Side-chain replacements in a nanobody directed at a carboxypeptidase-like regulatory domain

The starting design is a nanobody (VHH) modelled with its three CDRs and part of its framework against strands and loops of a carboxypeptidase-like regulatory domain-containing protein from Bacteria candidate phyla. All structures and binding effects described here are computed predictions, not experimental observations. Numbering is sequential along each chain and follows no antibody scheme.

Target: MSAAGRLLRNRYVIVLGSLALATAAWNAYVALHDDGVIAGHVVAPDGRPAAGATVTLYERTLTTLEPRGTATTAEDGRFLFTGQRLHHFVLEARQEGVGVAPRTAYRLYFRGQNVTLPAPLALH

Starting design: QVQLVESGGGLVQAGGSLRLSCAASGRTSSSHWMGWFRQAPGKEREFVAVVSSSGSSADYAHSVKGRFTISRDNAKNTVYLQMNSLKPEDTAVYYCAVFEFLSGGRLKKYWGQGTQVTVSS

Predicted complex (target, then binder):
């Protein structure tokens, strides 16, 4: 058996083993990060936290938006959804007498992924 | 580190009530939310309820709205789940959770060990 034949067999073992380890590491990462948390905050037109605003979560389907729940912002304008198993979702925020944040779409890498929004939902 | 201790689970007949408690100990920021999840045999863990840091804002899963009430006592750093009109499908292990909002937009999560709730028909 040539040295190249031994290296090829070892290379196949190394490649398959590495793929198995990478798959296991990814599955462990997902299991530790799949609580379905969607967190963010809402601001009023003046930039101050919007307490008591209603945030509505929709699941985006091919042709429709299906409501999945609502959350009410706390004193610091923060809101939290948990237990969500979505790849594509849309958020809308509304507060009577203050304004509306238009629907904004988001896409996640996997179902149940935890996310903290990079920007606030701004009421106008 | 935050440690969570659940209590108040048990066996109850359908239509009955239970009150779960979860005491949090250790260092927490002033901006932490507390909540409850549950997991029935053969099912994925599901959201039940969450309450804001001050206790002024709470949200519920659709399946428990009107029957369950979440509240918290910040002096004791304890969250409660009052469960009324219990149904056999509410049978599950109930887990307490704390969501700590950190600087820089980071979120840290803590889980309890769980308490069994069994609702007999």
């Amino acid at each position: 058996m040539s040295a190249a034949g031994r290296l090829l067999r070892n290379r196949y073992v190394i490649v398959l083993g590495s793929l198995a380890l990478a798959t296991a590491a990814w599955n462990a990462y997902v299991a530790l990060h799949d609580d379905g948390v969607i967190a963010g905050h809402v601001v009023a037109p003046d930039g101050r936290p919007a307490a008591g605003a209603t945030v509505t979560l929709y699941e985006r389907t091919l042709t429709t938006l299906e409501p999945r729940g609502t959350a009410t912002t706390a004193e610091d304008g923060r809101f939290l959804f948990t237990g969500q198993r979505l790849h594509h979702f849309v958020l809308e925020a509304r507060q009577e007498g203050v304004g509306v944040a238009p629907r904004t779409a988001y896409r996640l890498y996997f179902r149940g992924q935890n996310v903290t929004l990079p920007a606030p939902l701004a009421l106008h | 580190q935050v440690q969570l201790v659940e209590s108040g689970g048990g066996l109850v007949q359908a239509g009955g009530s239970l009150r779960l408690s979860c005491a949090a100990s250790g260092r927490t920021s002033s901006s932490h939310w507390m909540g409850w999840f549950r997991q029935a045999p053969g099912k994925e863990r599901e959201f039940v309820a969450v309450v804001s840091s001050s206790g002024s804002s709470a949200d519920y899963a659709h399946s428990v709205k009107g029957r369950f009430t979440i509240s918290r006592d910040n002096a004791k750093n304890t969250v409660y789940l009052q469960m009324n009109s219990l149904k056999p499908e509410d049978t599950a292990v109930y887990y307490c959770a704390v969501f700590e909002f950190l600087s820089g937009g980071r979120l840290k999560k803590y889980w309890g060990q769980g308490t069994q709730v069994t609702v007999s028909s």

Binder W33 lies on target R78, F79 and L80. In CDR2, S54 and S56 hydrogen-bond to target E75, S57 bonds to the backbone of target T72, and D59 touches target A71. In CDR3, F99 covers target V37, L80 and T82, F101 meets target A39 and R78, and L107 rests on target V37. The backbone of binder G105 bonds to target T116, and binder K109 pairs with target D35. From the framework, F37 and F47 reach target T82, and W111 reaches target D35. Each round modifies the best design so far, called the parent.

Round 1 makes the CDR2 replacement S52R, which is predicted to destabilize the complex. The serine only grazes target A74, and the arginine variant cannot be placed reliably. A long cation may fit poorly in this space, close to target R78.

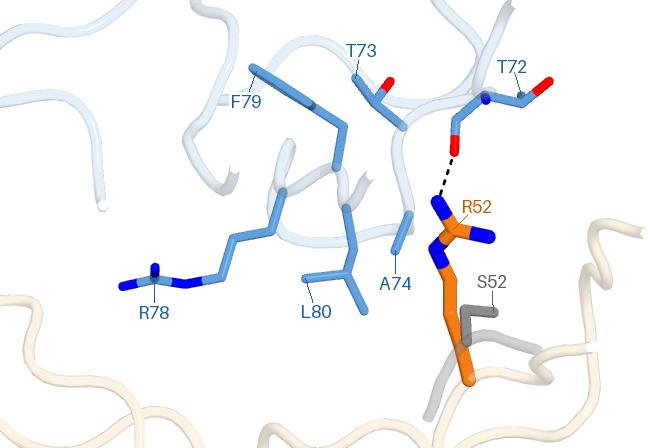
S52R is shown near target A74, R78 and L80, with the old side chain gray, the new one orange and target residues blue. Only one of the repeated predictions is pictured each time, with dashes for its possible hydrogen bonds; a bond that most other predictions lack is treated as absent in the text.

Round 2 tests F101L in CDR3, and the calculation disfavors it. The phenylalanine lies against target A39 and R78, whereas leucine yields no dependable binding geometry. Leucine is also hydrophobic, so the reach or flat face of the ring may be what matters.

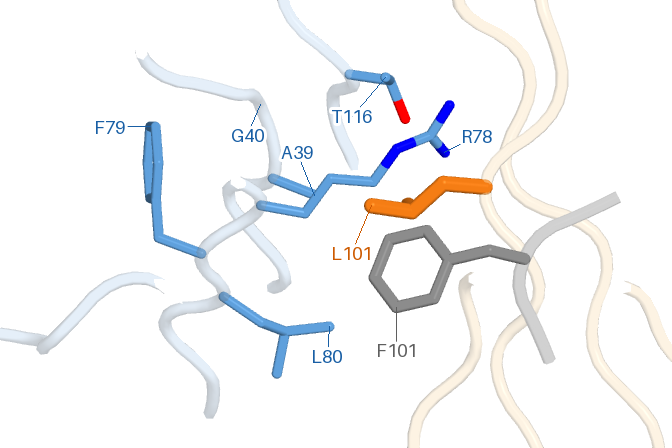
F101L is shown with target A39, R78 and L80.

In round 3, K109I in CDR3 is predicted to stabilize the complex and enters the parent. The lysine's salt bridge to target D35 gives way to light contact with target D35, V37 and N114. Elsewhere, the binder's S54 backbone gains a bond to target E75, and binder F101 loses contact with target A39. Exposed salt bridges often contribute little because water competes for both charges, and a compact nonpolar group may better suit the surroundings of target V37.

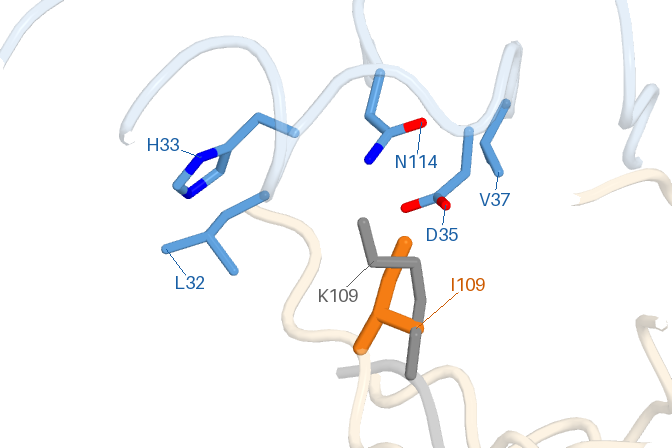
K109I is shown with target D35, V37 and N114.

Round 4 combines G105D and L107K in CDR3, a pair disfavored by the calculation. In the parent, the glycine backbone bonds to target T116 and the leucine covers target V37; the variant finds no convincing pose. Putting a charge against valine is plausibly costly, but the two effects cannot be separated.

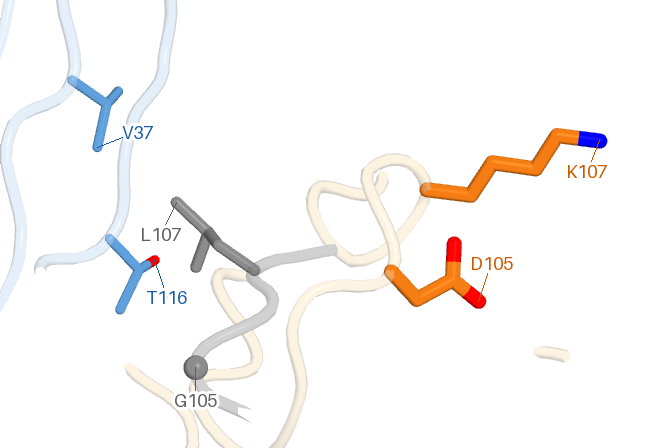
G105D and L107K are shown near target V37 and T116, with the variant laid onto the parent's pose.

Round 5 introduces S52I, which is predicted to destabilize the complex. Serine skims target A74 and E75, and with isoleucine the binder's placement becomes uncertain. Since both a charged and a nonpolar substitute fare worse, limited room is a reasonable inference.

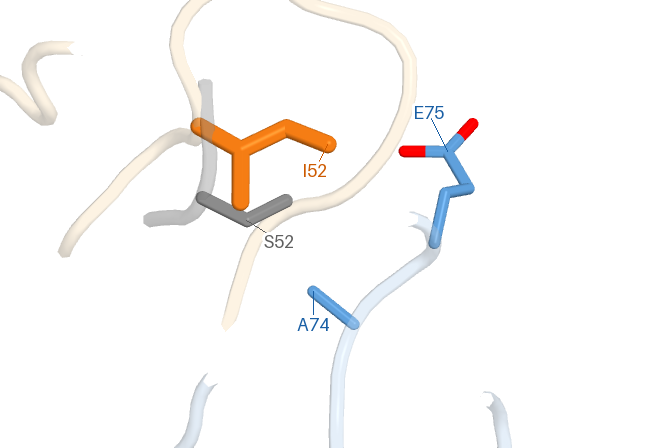
S52I is shown beside target A74 and E75.

Round 6 tries G105N, which the calculation favors, and it is carried forward. Asparagine retains the backbone bond to target T116, packs against that residue and hydrogen-bonds to the backbone of target P118. The backbone bond from binder S54 to target E75 disappears. A neutral amide seems well suited to the exposed main chain of this target loop, providing a contact that glycine cannot.

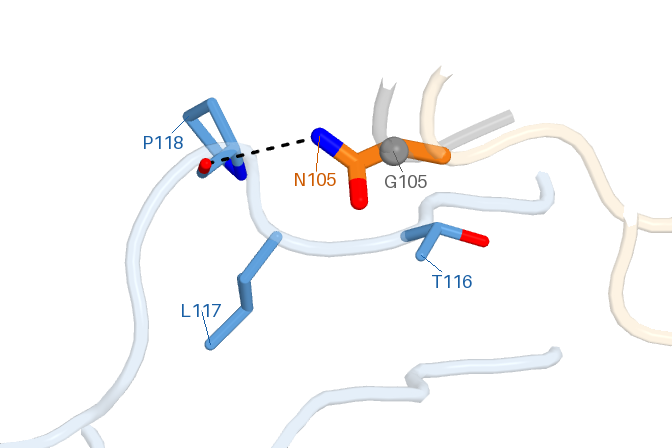
G105N is shown with target T116, L117 and P118.

In round 7, the CDR1 replacements T28L and H32N are together predicted to stabilize the complex, and both are kept. Neither position touches the target consistently, before or after. Elsewhere, binder I109 settles onto target V37, and contacts seen at the start return: binder S56 with target E75, and binder F99 with target V37. An indirect effect on loop shape is possible, but neither replacement can be credited individually.

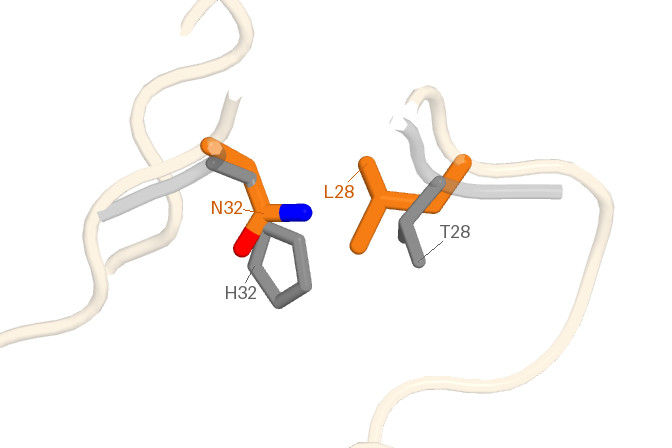
T28L and H32N are shown, with no target residue near enough to draw.

Round 8 places S103P in CDR3 and leaves predicted stability about the same. Neither serine nor proline engages the target steadily. The loop apparently tolerates a stiffer backbone here without profiting from it, and the parent is retained.

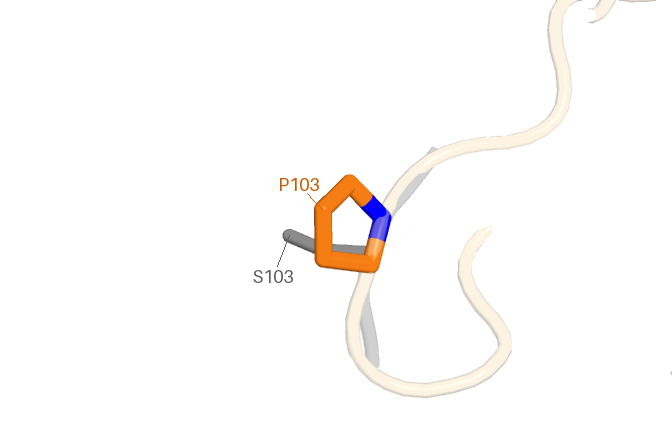
S103P is shown, with no target residue within drawing range.

Round 9 makes A58T in CDR2, to which the calculation is essentially indifferent. Alanine has no lasting target contact, and threonine's added hydroxyl and methyl find none either. Alanine stays.

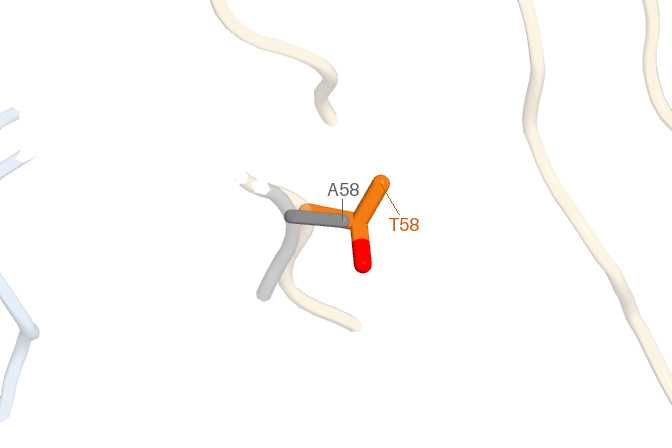
A58T is shown without target residues, as none lies close enough.

Round 10 tests the neighboring S57V, which is favored by the calculation and joins the parent. Serine at this stage rests against target A74, while valine spans both T72 and A74. Binder F101 loses a contact with target L80. The branched side chain probably suits the small nonpolar surface that threonine and alanine offer along this target strand.

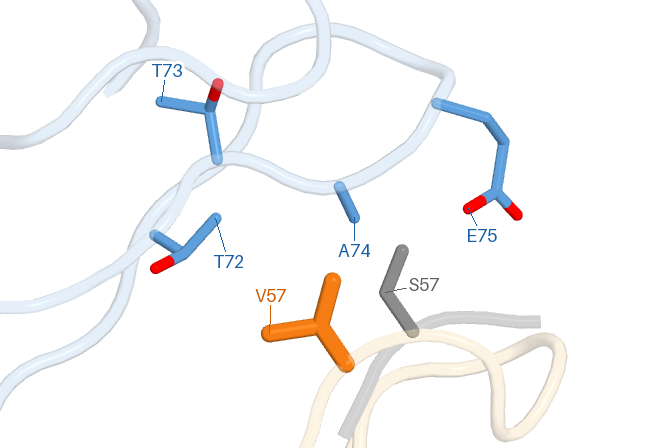
S57V is shown along target T72, T73, A74 and E75.

In round 11, S30G in CDR1 has no appreciable predicted effect and is not adopted. Neither residue holds a contact with the target, so removing the side chain changes little at the interface.

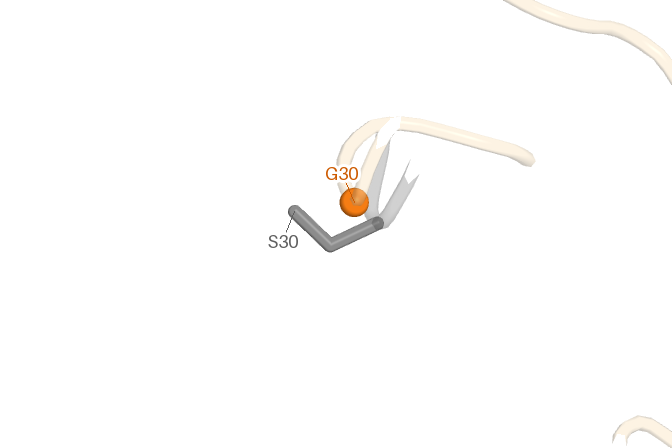
S30G is shown, with the target too distant to draw.

Round 12 introduces F101Q, which is predicted to destabilize the complex. Glutamine keeps the contact with target R78 but gives up target A39, and binder W33 also comes away from target R78. A new hydrogen bond from binder S31 to target R78 and a salt bridge from binder E44 to target R85 do not compensate. Together with F101L, this suggests a preference for an aromatic ring.

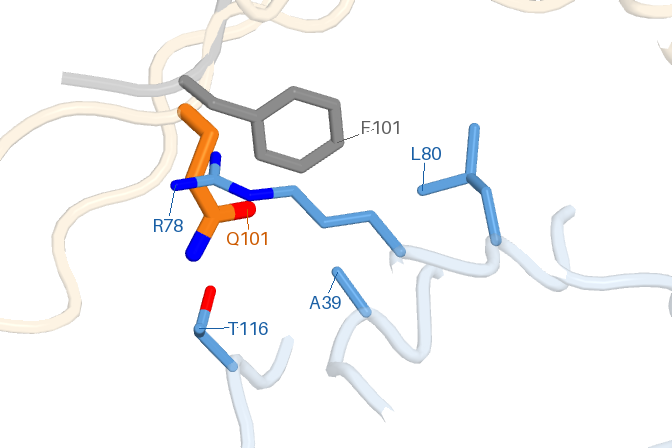
F101Q is shown with target A39, R78, L80 and T116.

Round 13 makes K108G in CDR3, and the computed result is about level with the parent, which stands. Position 108 has no persistent target partner in either form. Its neighbor I109 trades target D35 for target N114, apparently an even exchange.

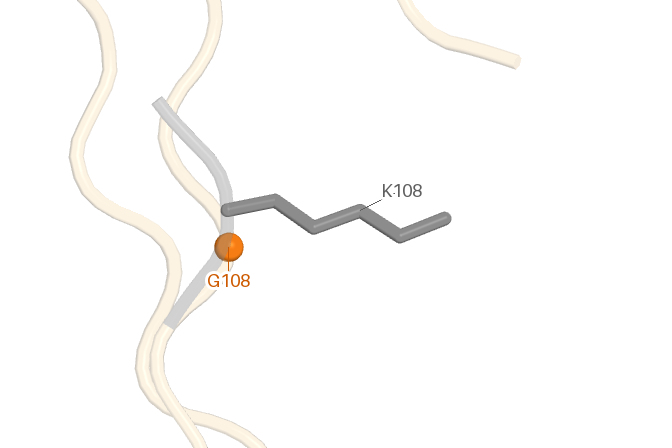
K108G is shown, with no target residue close enough to include.

Round 14 pairs G104Y with K108G, and the calculation neither favors nor disfavors the combination. The tyrosine reaches target H41, where glycine had no regular contact, while position 108 stays unengaged. However, binder N105, L107 and I109 lose their packing on target T116, V37 and D35, respectively. The new contact may be offset by this loosening along CDR3, and neither replacement is kept.

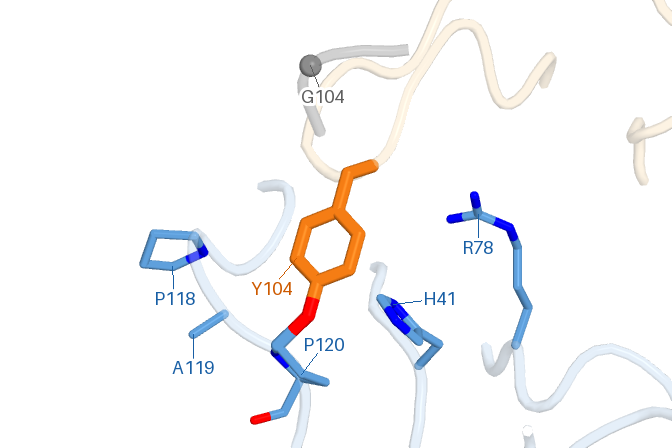
G104Y is shown near target H41, R78 and P118, with the parent laid onto the new pose.

In round 15, N105P and L107A are predicted to destabilize the complex severely. The parent's asparagine packs on target T116 and bonds to the backbone of target T116 and L117, whereas proline makes only a main-chain bond with T116. Alanine also bonds to target T116 through its backbone, but lacks leucine's contact with target V37. Binder S31 gains a bond to target R78, and binder F101 gains contact with target L80. Losing the amide, the leucine's nonpolar bulk or both probably outweighs these additions.

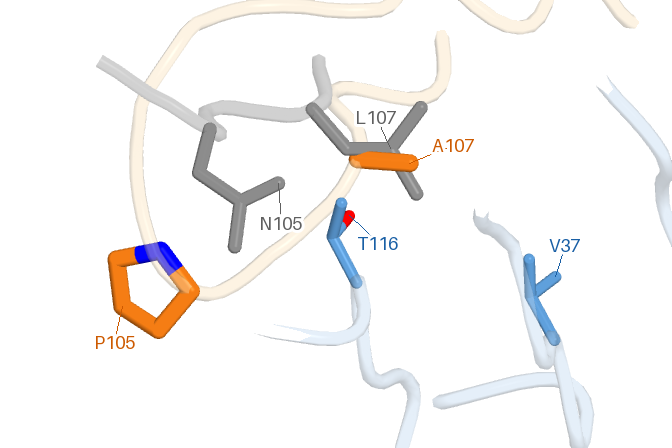
N105P and L107A are shown near target V37 and T116, with the parent laid onto the new pose.

Round 16 combines V50G in CDR2 with F99H in CDR3, and the calculation strongly disfavors the pair. The valine only brushes target L80, while the phenylalanine covers target V37, L80 and T82. No trustworthy pose emerges for the variant. A polar imidazole may match this largely nonpolar patch poorly, and glycine may remove support within the binder, but their shares are unresolved.

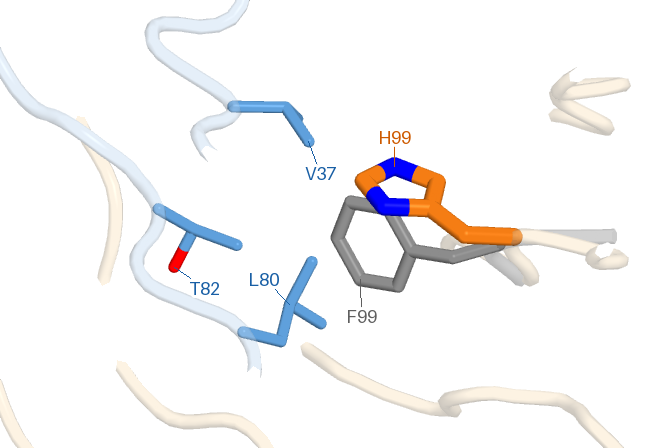
F99H is shown with target V37, L80 and T82.

The best design is therefore the round 10 product, carrying T28L, H32N, S57V, G105N and K109I. The calculation favors it over the start by a wide margin, although its interface is predicted with only moderate confidence.

Final design: QVQLVESGGGLVQAGGSLRLSCAASGRLSSSNWMGWFRQAPGKEREFVAVVSSSGSVADYAHSVKGRFTISRDNAKNTVYLQMNSLKPEDTAVYYCAVFEFLSGNRLKIYWGQGTQVTVSS

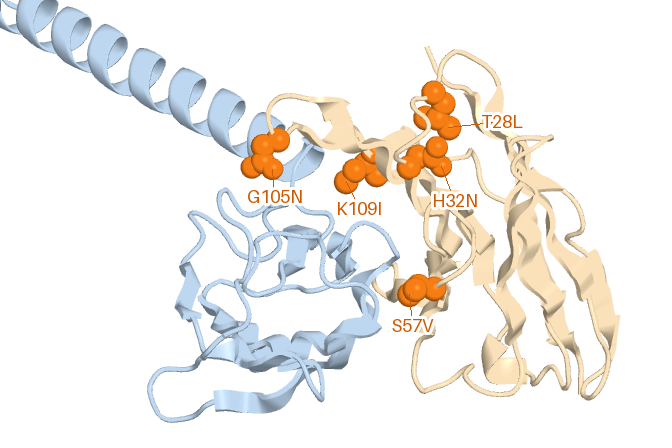
The whole final complex is shown with the target pale blue, the binder pale orange and side chains that differ from the start as orange spheres.

Against this target, the predictions favor an aromatic center: binder W33 on target A74 and R78 to L80, F99 on target V37, L80 and T82, and F101 on target A39 and R78. Around it they favor aliphatic side chains, with binder V57 on target T72 and A74, L107 on target V37, and isoleucine rather than lysine at 109 beside target D35. Neutral polar groups supply the hydrogen bonds, from binder S54 and S56 to target E75 and from binder N105 to the target backbone at T116 and L117. Framework F37 and W111 flank the site, though they, like W33, S54 and S56, are untested by replacement.

The predictions argue against enlarging binder S52 or removing the ring at 101. Less specifically, because the evidence comes from paired replacements, they disfavor charges at binder 105 and 107, proline and alanine at those positions, and glycine at 50 with histidine at 99. Changes away from direct contact are mostly neutral, with the CDR1 pair L28 and N32 the favorable exception.